The target is a pilin from Eubacteriales, possibly a single domain of the full protein. Its site consists of a threonine-rich loop, the end of the preceding helix, and neighbouring strands with the turn between them.

Target sequence: MLTAIAIPVFTAQLEKSREATDQANLRSAYAEQMTNLLTWDGTSTITPITVTSKQTQPNWQSNNNASAIMIADGINGSNGQSGFSATAKTGGATWEIGADTTNMKITCK

Starting antibody Fv: VH: QVQLVQSGAEVKKPGSSVKVSCKASGGTSNYPAFSWVRQAPGQGLEWMGGINGFNGRTNYAQKFQGRVTITADESSAYMELSSLRSEDTAVYYCATIVLLDYSAVMAYWGQGTLVTVSS VL: DIQMTQSPSTLSASVGDRVTITCRASQNIYDYLAWYQQKPGKAPNLLIYKASNLQTGVPSRFSGSGSGTEFTLTISSLQPDDLATYYCQQSRKGQTFGQGTKVEVK

Folding the sequences together gives this model.
């Protein structure tokens, strides 16, 4: 009986840990691309950053099963009002974190 | 689409400087990034450098580092080349830089400005 | 700076021929390679971006391929209007042009 209750709780905690890892990696990629965007010299390519998902379930279990979660707040002002959000992906899929120099924001696909 | 109109042809003596302007139709707000490219008579294209007009950051080709200065304001980009030599005789182009599928490319070009350096 | 080497320097072909121009980078530029066409007395025009994508309005006889350090521009059936000099350009770090390939129609 205790084993039967502990196994489902343990499995759910593992998934939340995978999602926390994904969110940390996405946050790190966002920060790197924001630096690249803010220091862009106007002449070179800004290479997208790939993040491989660790989450195994659809949606963000750690956020009430939401399909997307806000990873970072946007920059205040003309080109940074909206937040940076990531749509959940199953394990092995990838997020592509890019820079949009026209709209001065970071993208996530 | 932006139109780029460059300043007129110039004749310069060795050792002097030249400043070429490049006016963007509708200003630089939609196309803040510019490159300067030159072409000596009968020769190929040679990238000199570029600028992001929003933050003022520049990137210069190693060959021109120390002799070229690229600037921009709300309407135009500028390229100044100092210590001119006869080898600097060329047509000088400005171009806007845009990202197409993350790749920086020169999408729109000015008409070119002939700079002649003669003794 | 990243060096770009084009070959051949000059190419002569007949209308309808398949034409191939090669561009090599001194270091990995992934697929951040563009091709430009320049007709005499005119500014260059963008043909291909990111190694293989045709710019809007470019005829489908133009194609690009390659990644890493070796890239190819192909004209599948040369037309008289294709008389021009062609340049590759990397944008991985700064920008660098190849020395150009002049295409002549016999």
């Amino acid at each position: 009986m205790l084993t039967a209750i502990a196994i489902p709780v343990f499995t759910a905690q593992l998934e939340k840990s995978r999602e926390a890892t994904d969110q940390a990696n996405l946050r790190s990629a966002y920060a790197e691309q924001m630096t690249n965007l803010l220091t862009w010299d106007g002449t070179s390519t800004i290479t997208p950053i790939t993040v491989t998902s660790k989450q195994t379930q659809p949606n963000w279990q750690s956020n009430n099963n939401a399909s997307a979660i806000m990873i970072a707040d946007g920059i205040n002002g003309s080109n940074g009002q909206s937040g940076f959000s990531a749509t959940a992906k199953t394990g092995g899929a990838t997020w592509e974190i890019g820079a949009d120099t026209t709209n001065m924001k970071i993208t996530c696909k | 689409q932006v139109q780029l109109v460059q300043s007129g042809a110039e004749v310069k003596k060795p050792g002097s400087s030249v400043k070429v302007s490049c006016k963007a139709s509708g200003g630089t707000s939609n196309y803040p990034a510019f490159s300067w490219v030159r072409q000596a008579p009968g020769q190929g294209l040679e990238w000199m450098g570029g600028i992001n007009g929003f933050n003022g950051r520049t990137n210069y080709a190693q060959k021109f580092q120390g002799r070229v200065t690229i600037t921009a304001d709300e309407s135009s980009a500028y390229m100044e080349l100092s210590s001119l030599r006869s080898e600097d005789t060329a047509v000088y182009y400005c171009a806007t830089i845009v990202l197409l599928d993350y790749s920086a490319v020169m999408a729109y070009w000015g008409q070119g400005t002939l700079v002649t350096v003669s003794s | 700076d990243i060096q770009m080497t084009q070959s051949p320097s000059t190419l002569s072909a007949s209308v309808g021929d398949r034409v191939t121009i090669t561009c090599r980078a001194s270091q990995n530029i992934y697929d951040y390679l563009a091709w430009y066409q320049q007709k005499p007395g005119k500014a260059p025009n963008l043909l291909i971006y990111k190694a293989s994508n045709l710019q809007t309005g470019v005829p489908s006889r133009f194609s690009g391929s390659g990644s890493g350090t070796e890239f190819t521009l192909t004209i599948s059936s040369l037309q008289p209007d294709d008389l021009a000099t062609y340049y590759c350009q990397q944008s991985r770090k700064g920008q660098t042009f190849g020395q150009g390939t002049k295409v002549e129609v016999k």

Numbering is sequential along each chain; H: and L: mark the antibody's heavy and light chains, and unprefixed residues belong to the target. All structures and binding outcomes here are computed, not measured.

Initially, CDR-H2 meets L38 to T43, the light chain meets T43 to T47, and CDR-H3 reaches from this loop to the strands. Each trial mutates the baseline, the best design so far.

## Trial 1

With L:Y32->F in place, the binder is predicted to bind about as well as before. This CDR-L1 tyrosine rests against T45 and T47, whereas phenylalanine keeps only T45. The hydroxyl appears dispensable here, and the baseline stays.

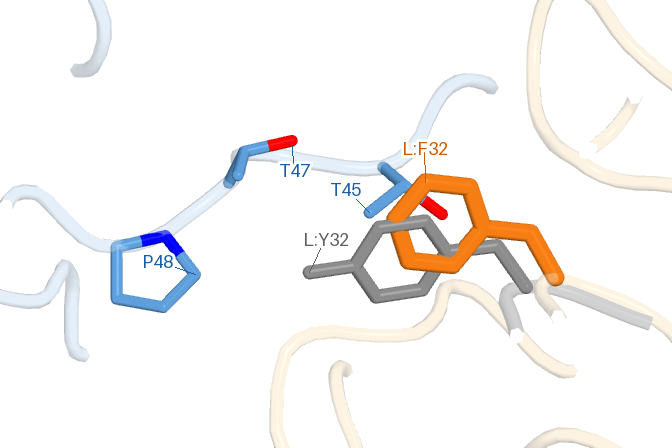
L:Y32->F near T45, T47 and P48, with the old side chain gray, the new one orange and target residues blue. Dashes in these pictures mark polar contacts in a single prediction; some don't hold up in repeat predictions, and the text doesn't count them.

## Trial 2

H:S103->M/L:Q95->S produces essentially unaltered predicted binding. In CDR-H3, methionine only grazes T45, as serine does. In CDR-L3, the shorter serine loses glutamine's hydrogen bond to the T43 backbone, suggesting that this bond is expendable unless the methionine compensates. Neither mutation is kept.

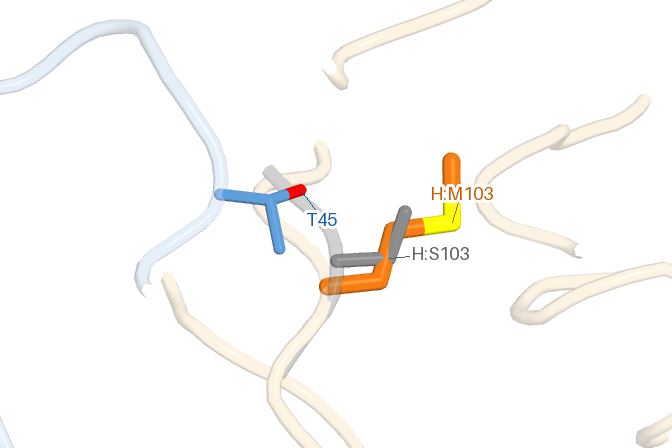
H:S103->M beside T45.

## Trial 3

Against the baseline, H:G50->A is predicted to bind more weakly. The CDR-H2 glycine lightly brushes D41 and T43, and with alanine the complex cannot be modelled reliably. The target loop probably comes too close to admit even a methyl group, so glycine stays.

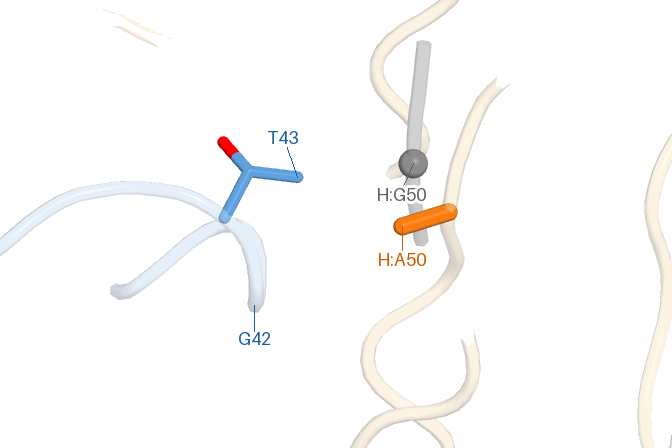
H:G50->A beside G42 and T43.

## Trial 4

For H:I97->S/H:A104->G, the prediction is a large setback. In the baseline's CDR-H3, H:I97 lies against G42 and T43, while H:A104 touches S44 and hydrogen-bonds to T45 through its backbone. The variant has no dependable binding arrangement. Lost nonpolar surface and a more flexible backbone could both contribute, and the pair is discarded.

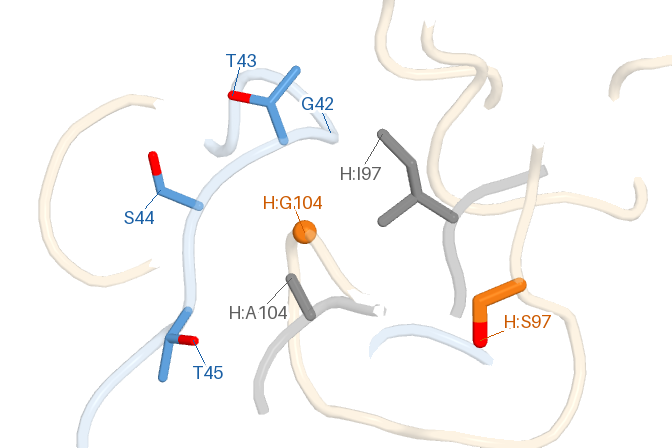
H:I97->S/H:A104->G, laid onto the baseline pose, near G42 to T45.

## Trial 5

With H:A33->W, the modelled association deteriorates. The small CDR-H1 alanine fits against W40 and G42, whereas tryptophan leaves the antibody's placement uncertain. An indole ring is probably too large for this space, and alanine is retained.

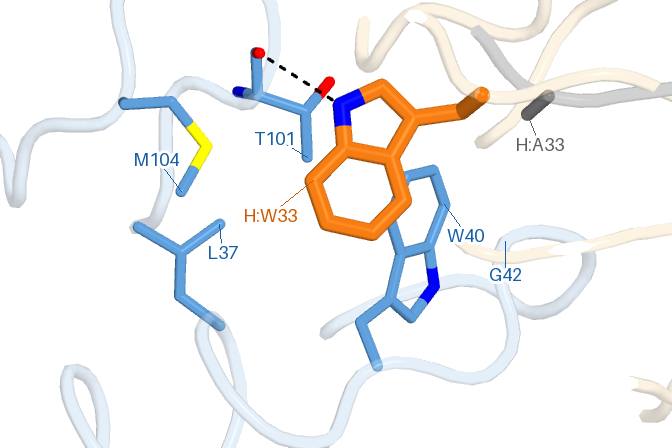
H:A33->W near W40, G42, T101 and M104.

## Trial 6

With H:N59->M/H:L99->S in place, the binder is predicted to bind better. In CDR-H2, methionine gives up asparagine's hydrogen bonds to D41 and T43, keeping only contact with D41. In CDR-H3, serine trades leucine's contacts with W40 and T101 for a backbone hydrogen bond to T102.

Elsewhere, H:Y102 switches its hydrogen bond from E96 to T107 and reaches K109, and L:Q95 settles against T43, while H:R57 loses D41 and H:I97 loses G42. This suggests a resettling of CDR-H3, although neither mutation can be credited alone. Both enter the baseline.

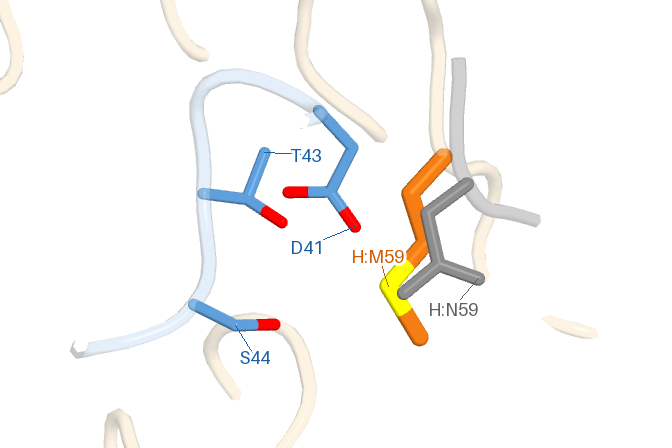
H:N59->M near D41, T43 and S44.

## Trial 7

H:I97->V produces tighter predicted binding. Isoleucine now touches only T43; valine, one carbon smaller, meets W40 instead, and H:R57 regains D41. Valine plausibly lets the loop sit more snugly while offering a nonpolar surface to the tryptophan. It is carried forward.

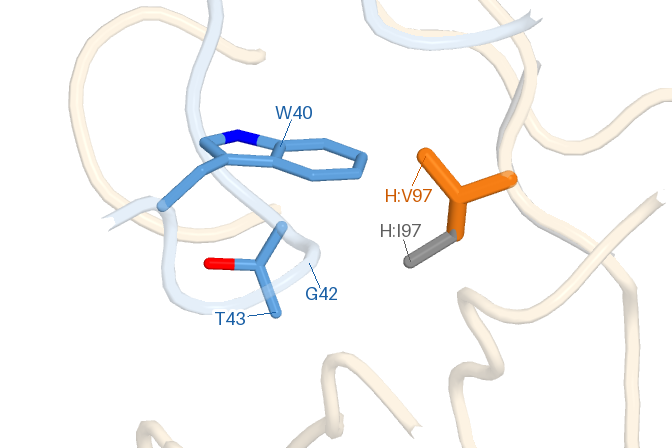
H:I97->V among W40, G42 and T43.

## Trial 8

Relative to the baseline, H:Y31->I/H:Y102->A is computed to bind more weakly. H:Y31, in CDR-H1, loses a marginal contact with T102. H:Y102 covers P48, G98, A99 and K109 and hydrogen-bonds to T107, but alanine retains only P48. The bond from H:S99 to T102 also disappears. Reduced coverage of the strands is a likely cause, though not an isolated one, and the baseline stands.

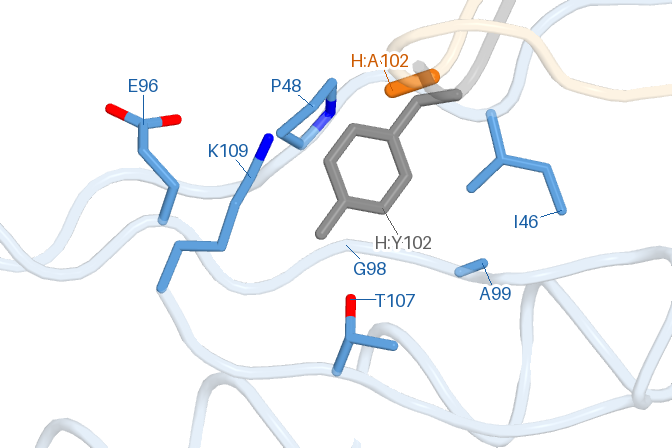
H:Y102->A facing P48, G98, A99, T107 and K109.

## Trial 9

H:Y102->G/L:Y30->K amounts to a predicted setback. Glycine abandons all of the tyrosine's contacts and merely skims T45. In CDR-L1, lysine brushes T47 where L:Y30 has no stable contact, while L:Y32 loses both its packing and its hydrogen bond there. Stripping H:102 of bulk again seems costly, though the lysine may share responsibility. Neither mutation is adopted.

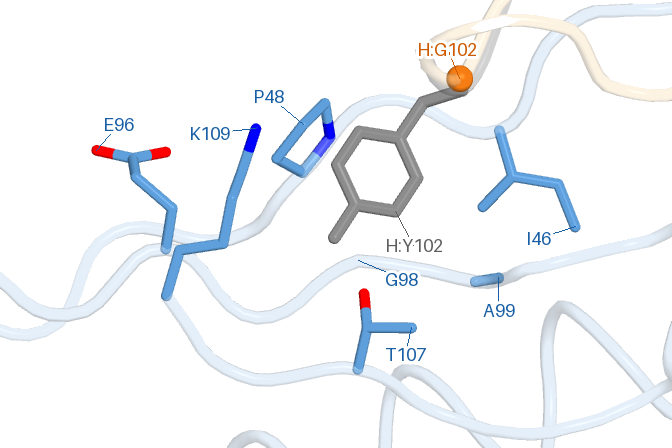
H:Y102->G facing P48, G98, A99, T107 and K109.

## Trial 10

With H:A33->S/H:G50->L, the modelled association deteriorates sharply. The baseline residues lie along W40 to T43, and the variant cannot be placed with confidence. Since alanine at H:50 is already unfavorable, crowding by leucine is the natural suspect; the serine's effect remains unknown. The baseline is unchanged.

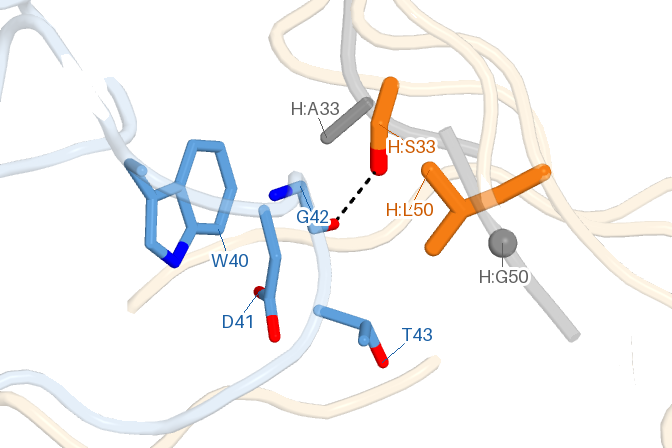
H:A33->S/H:G50->L along W40 to T43.

## Trial 11

With H:D101->E/L:S91->N in place, the binder is expected to bind worse. The CDR-H3 aspartate forms a salt bridge with K109, which glutamate loses despite having the same charge. The CDR-L3 asparagine preserves serine's hydrogen bonds to T45, but L:Y32 loses its bond to T47 and L:Q95 its packing against T43. Either longer side chain could disturb the fit, and both are dropped.

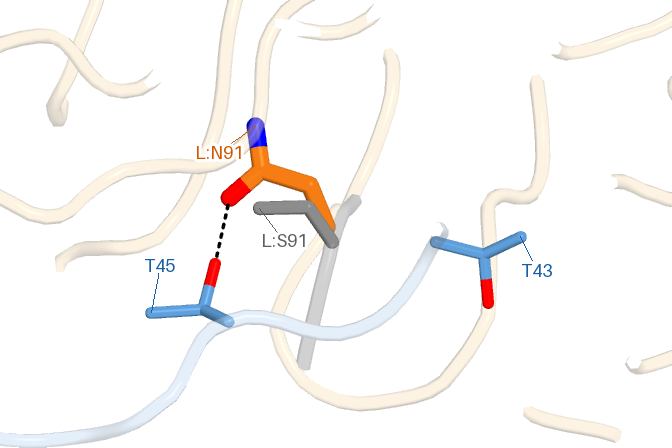
L:S91->N beside T43 and T45.

## Trial 12

H:N52->Y/H:Y102->T produces much weaker predicted binding. H:N52, in CDR-H2, nestles against W40 and D41 and hydrogen-bonds to both backbones, while H:Y102 spans the strands. No reliable complex emerges once both are replaced. Tyrosine probably cannot reproduce the compact amide's bonding geometry, and threonine offers less reach. The pair is set aside.

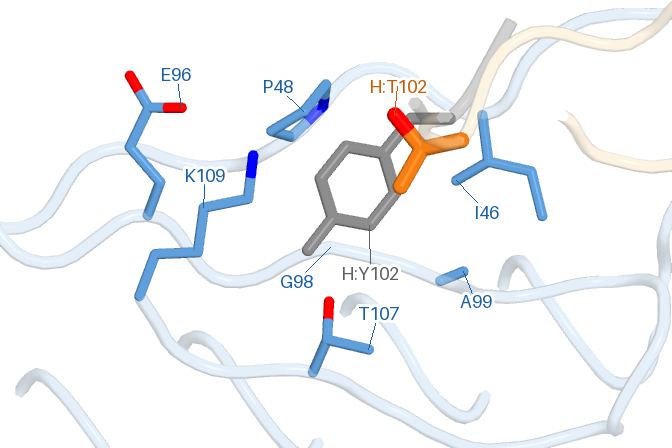
H:Y102->T near P48, G98, T107 and K109.

## Trial 13

Compared with the baseline, H:G50->K/H:I51->M is predicted to bind far more weakly. Both original CDR-H2 residues only skirt the stretch from D41 to T43, yet the variant's position is unresolved. Lysine at H:50 fits the inference that side chains crowd the loop, although methionine is not tested separately. Neither is kept.

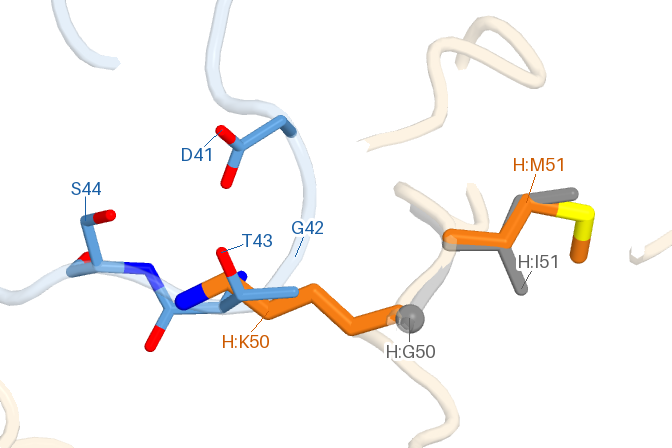
H:G50->K/H:I51->M, laid onto the baseline pose, near D41 to S44.

## Trial 14

For H:Y102->L/H:S103->V, the prediction is an improvement. Leucine exchanges the tyrosine's broad contacts and T107 hydrogen bond for contact with D100, and valine grazes T45 much as serine does. The contacts alone do not explain the gain. Leucine may supply enough bulk where alanine, glycine and threonine do not, or the branched valine may steady CDR-H3. Both join the baseline.

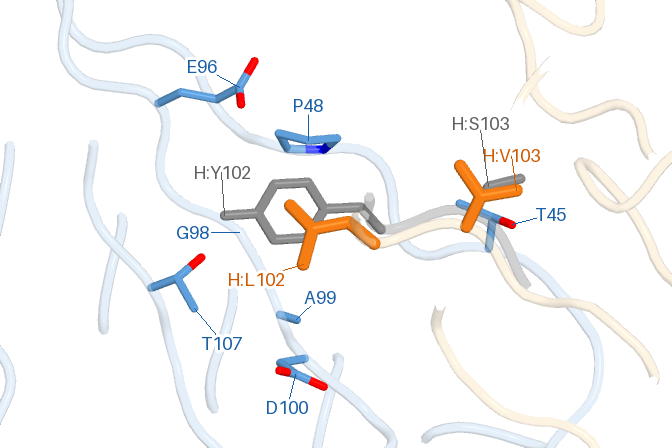
H:Y102->L/H:S103->V near T45, P48, G98 and D100.

## Trial 15

With H:A33->V/H:V103->F, the computed association worsens greatly. Alanine sits against W40 and G42 and valine at the edge of T45, but their larger replacements yield no trustworthy arrangement. Crowding at H:33 would agree with the tryptophan result, though phenylalanine may also interfere. The baseline remains.

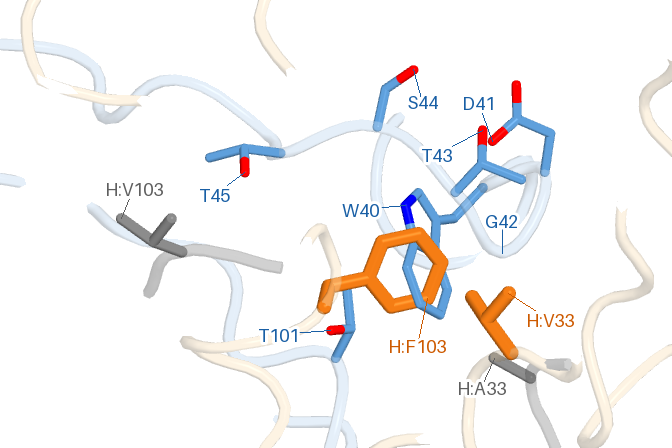
H:A33->V/H:V103->F, laid onto the baseline pose, along W40 to T45.

## Trial 16

With L:Y32->Q in place, predicted binding stays about the same. Glutamine keeps the T45 contact and the T47 hydrogen bond but loses packing against T47. L:Y30 picks up T47, H:L102 gains G98 and H:A104 touches T45, while L:S91 loses one of its bonds to T45. These shifts appear to balance, and tyrosine stays.

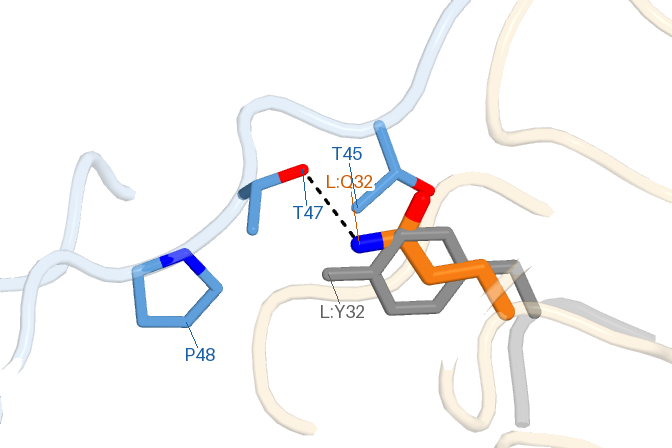
L:Y32->Q near T45, T47 and P48.

## The resulting design and its interface

The best design, from trial 14, carries H:N59->M/H:I97->V/H:L99->S/H:Y102->L/H:S103->V. It is predicted to bind far better than the starting antibody, with moderate confidence in the modelled interface.

Final sequence: VH: QVQLVQSGAEVKKPGSSVKVSCKASGGTSNYPAFSWVRQAPGQGLEWMGGINGFNGRTMYAQKFQGRVTITADESSAYMELSSLRSEDTAVYYCATVVSLDLVAVMAYWGQGTLVTVSS VL: DIQMTQSPSTLSASVGDRVTITCRASQNIYDYLAWYQQKPGKAPNLLIYKASNLQTGVPSRFSGSGSGTEFTLTISSLQPDDLATYYCQQSRKGQTFGQGTKVEVK

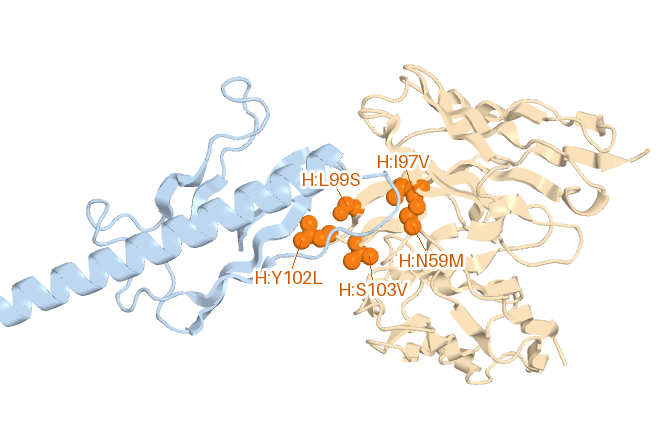
The final complex, with the target pale blue, the binder pale orange and side chains that differ from the start as orange spheres.

The predictions favor a close fit around the loop from W40 to T45, with small residues at its centre: glycine at H:50, alanine at H:33 and valine at H:97. Polar groups hold the loop on either side. H:N52 and H:N55 bond to the backbone at L38, W40 and D41, while H:A104, L:S91 and L:G94 bond to S44 and T45. H:W47 and H:R57 add packing, although several of these roles are never tested by mutation.

Toward the strands, where H:F54 meets M104, the favored combinations are serine at H:99 with methionine at H:59, and leucine at H:102 with valine at H:103. L:32 is more permissive, accepting an aromatic ring or a polar amide.

The predictions argue most clearly against added bulk at H:33 or H:50. Paired mutations also suggest avoiding very small residues at H:102, a large ring at H:52, simultaneous trimming of H:97 and H:104, and simultaneous lengthening of H:101 and L:91.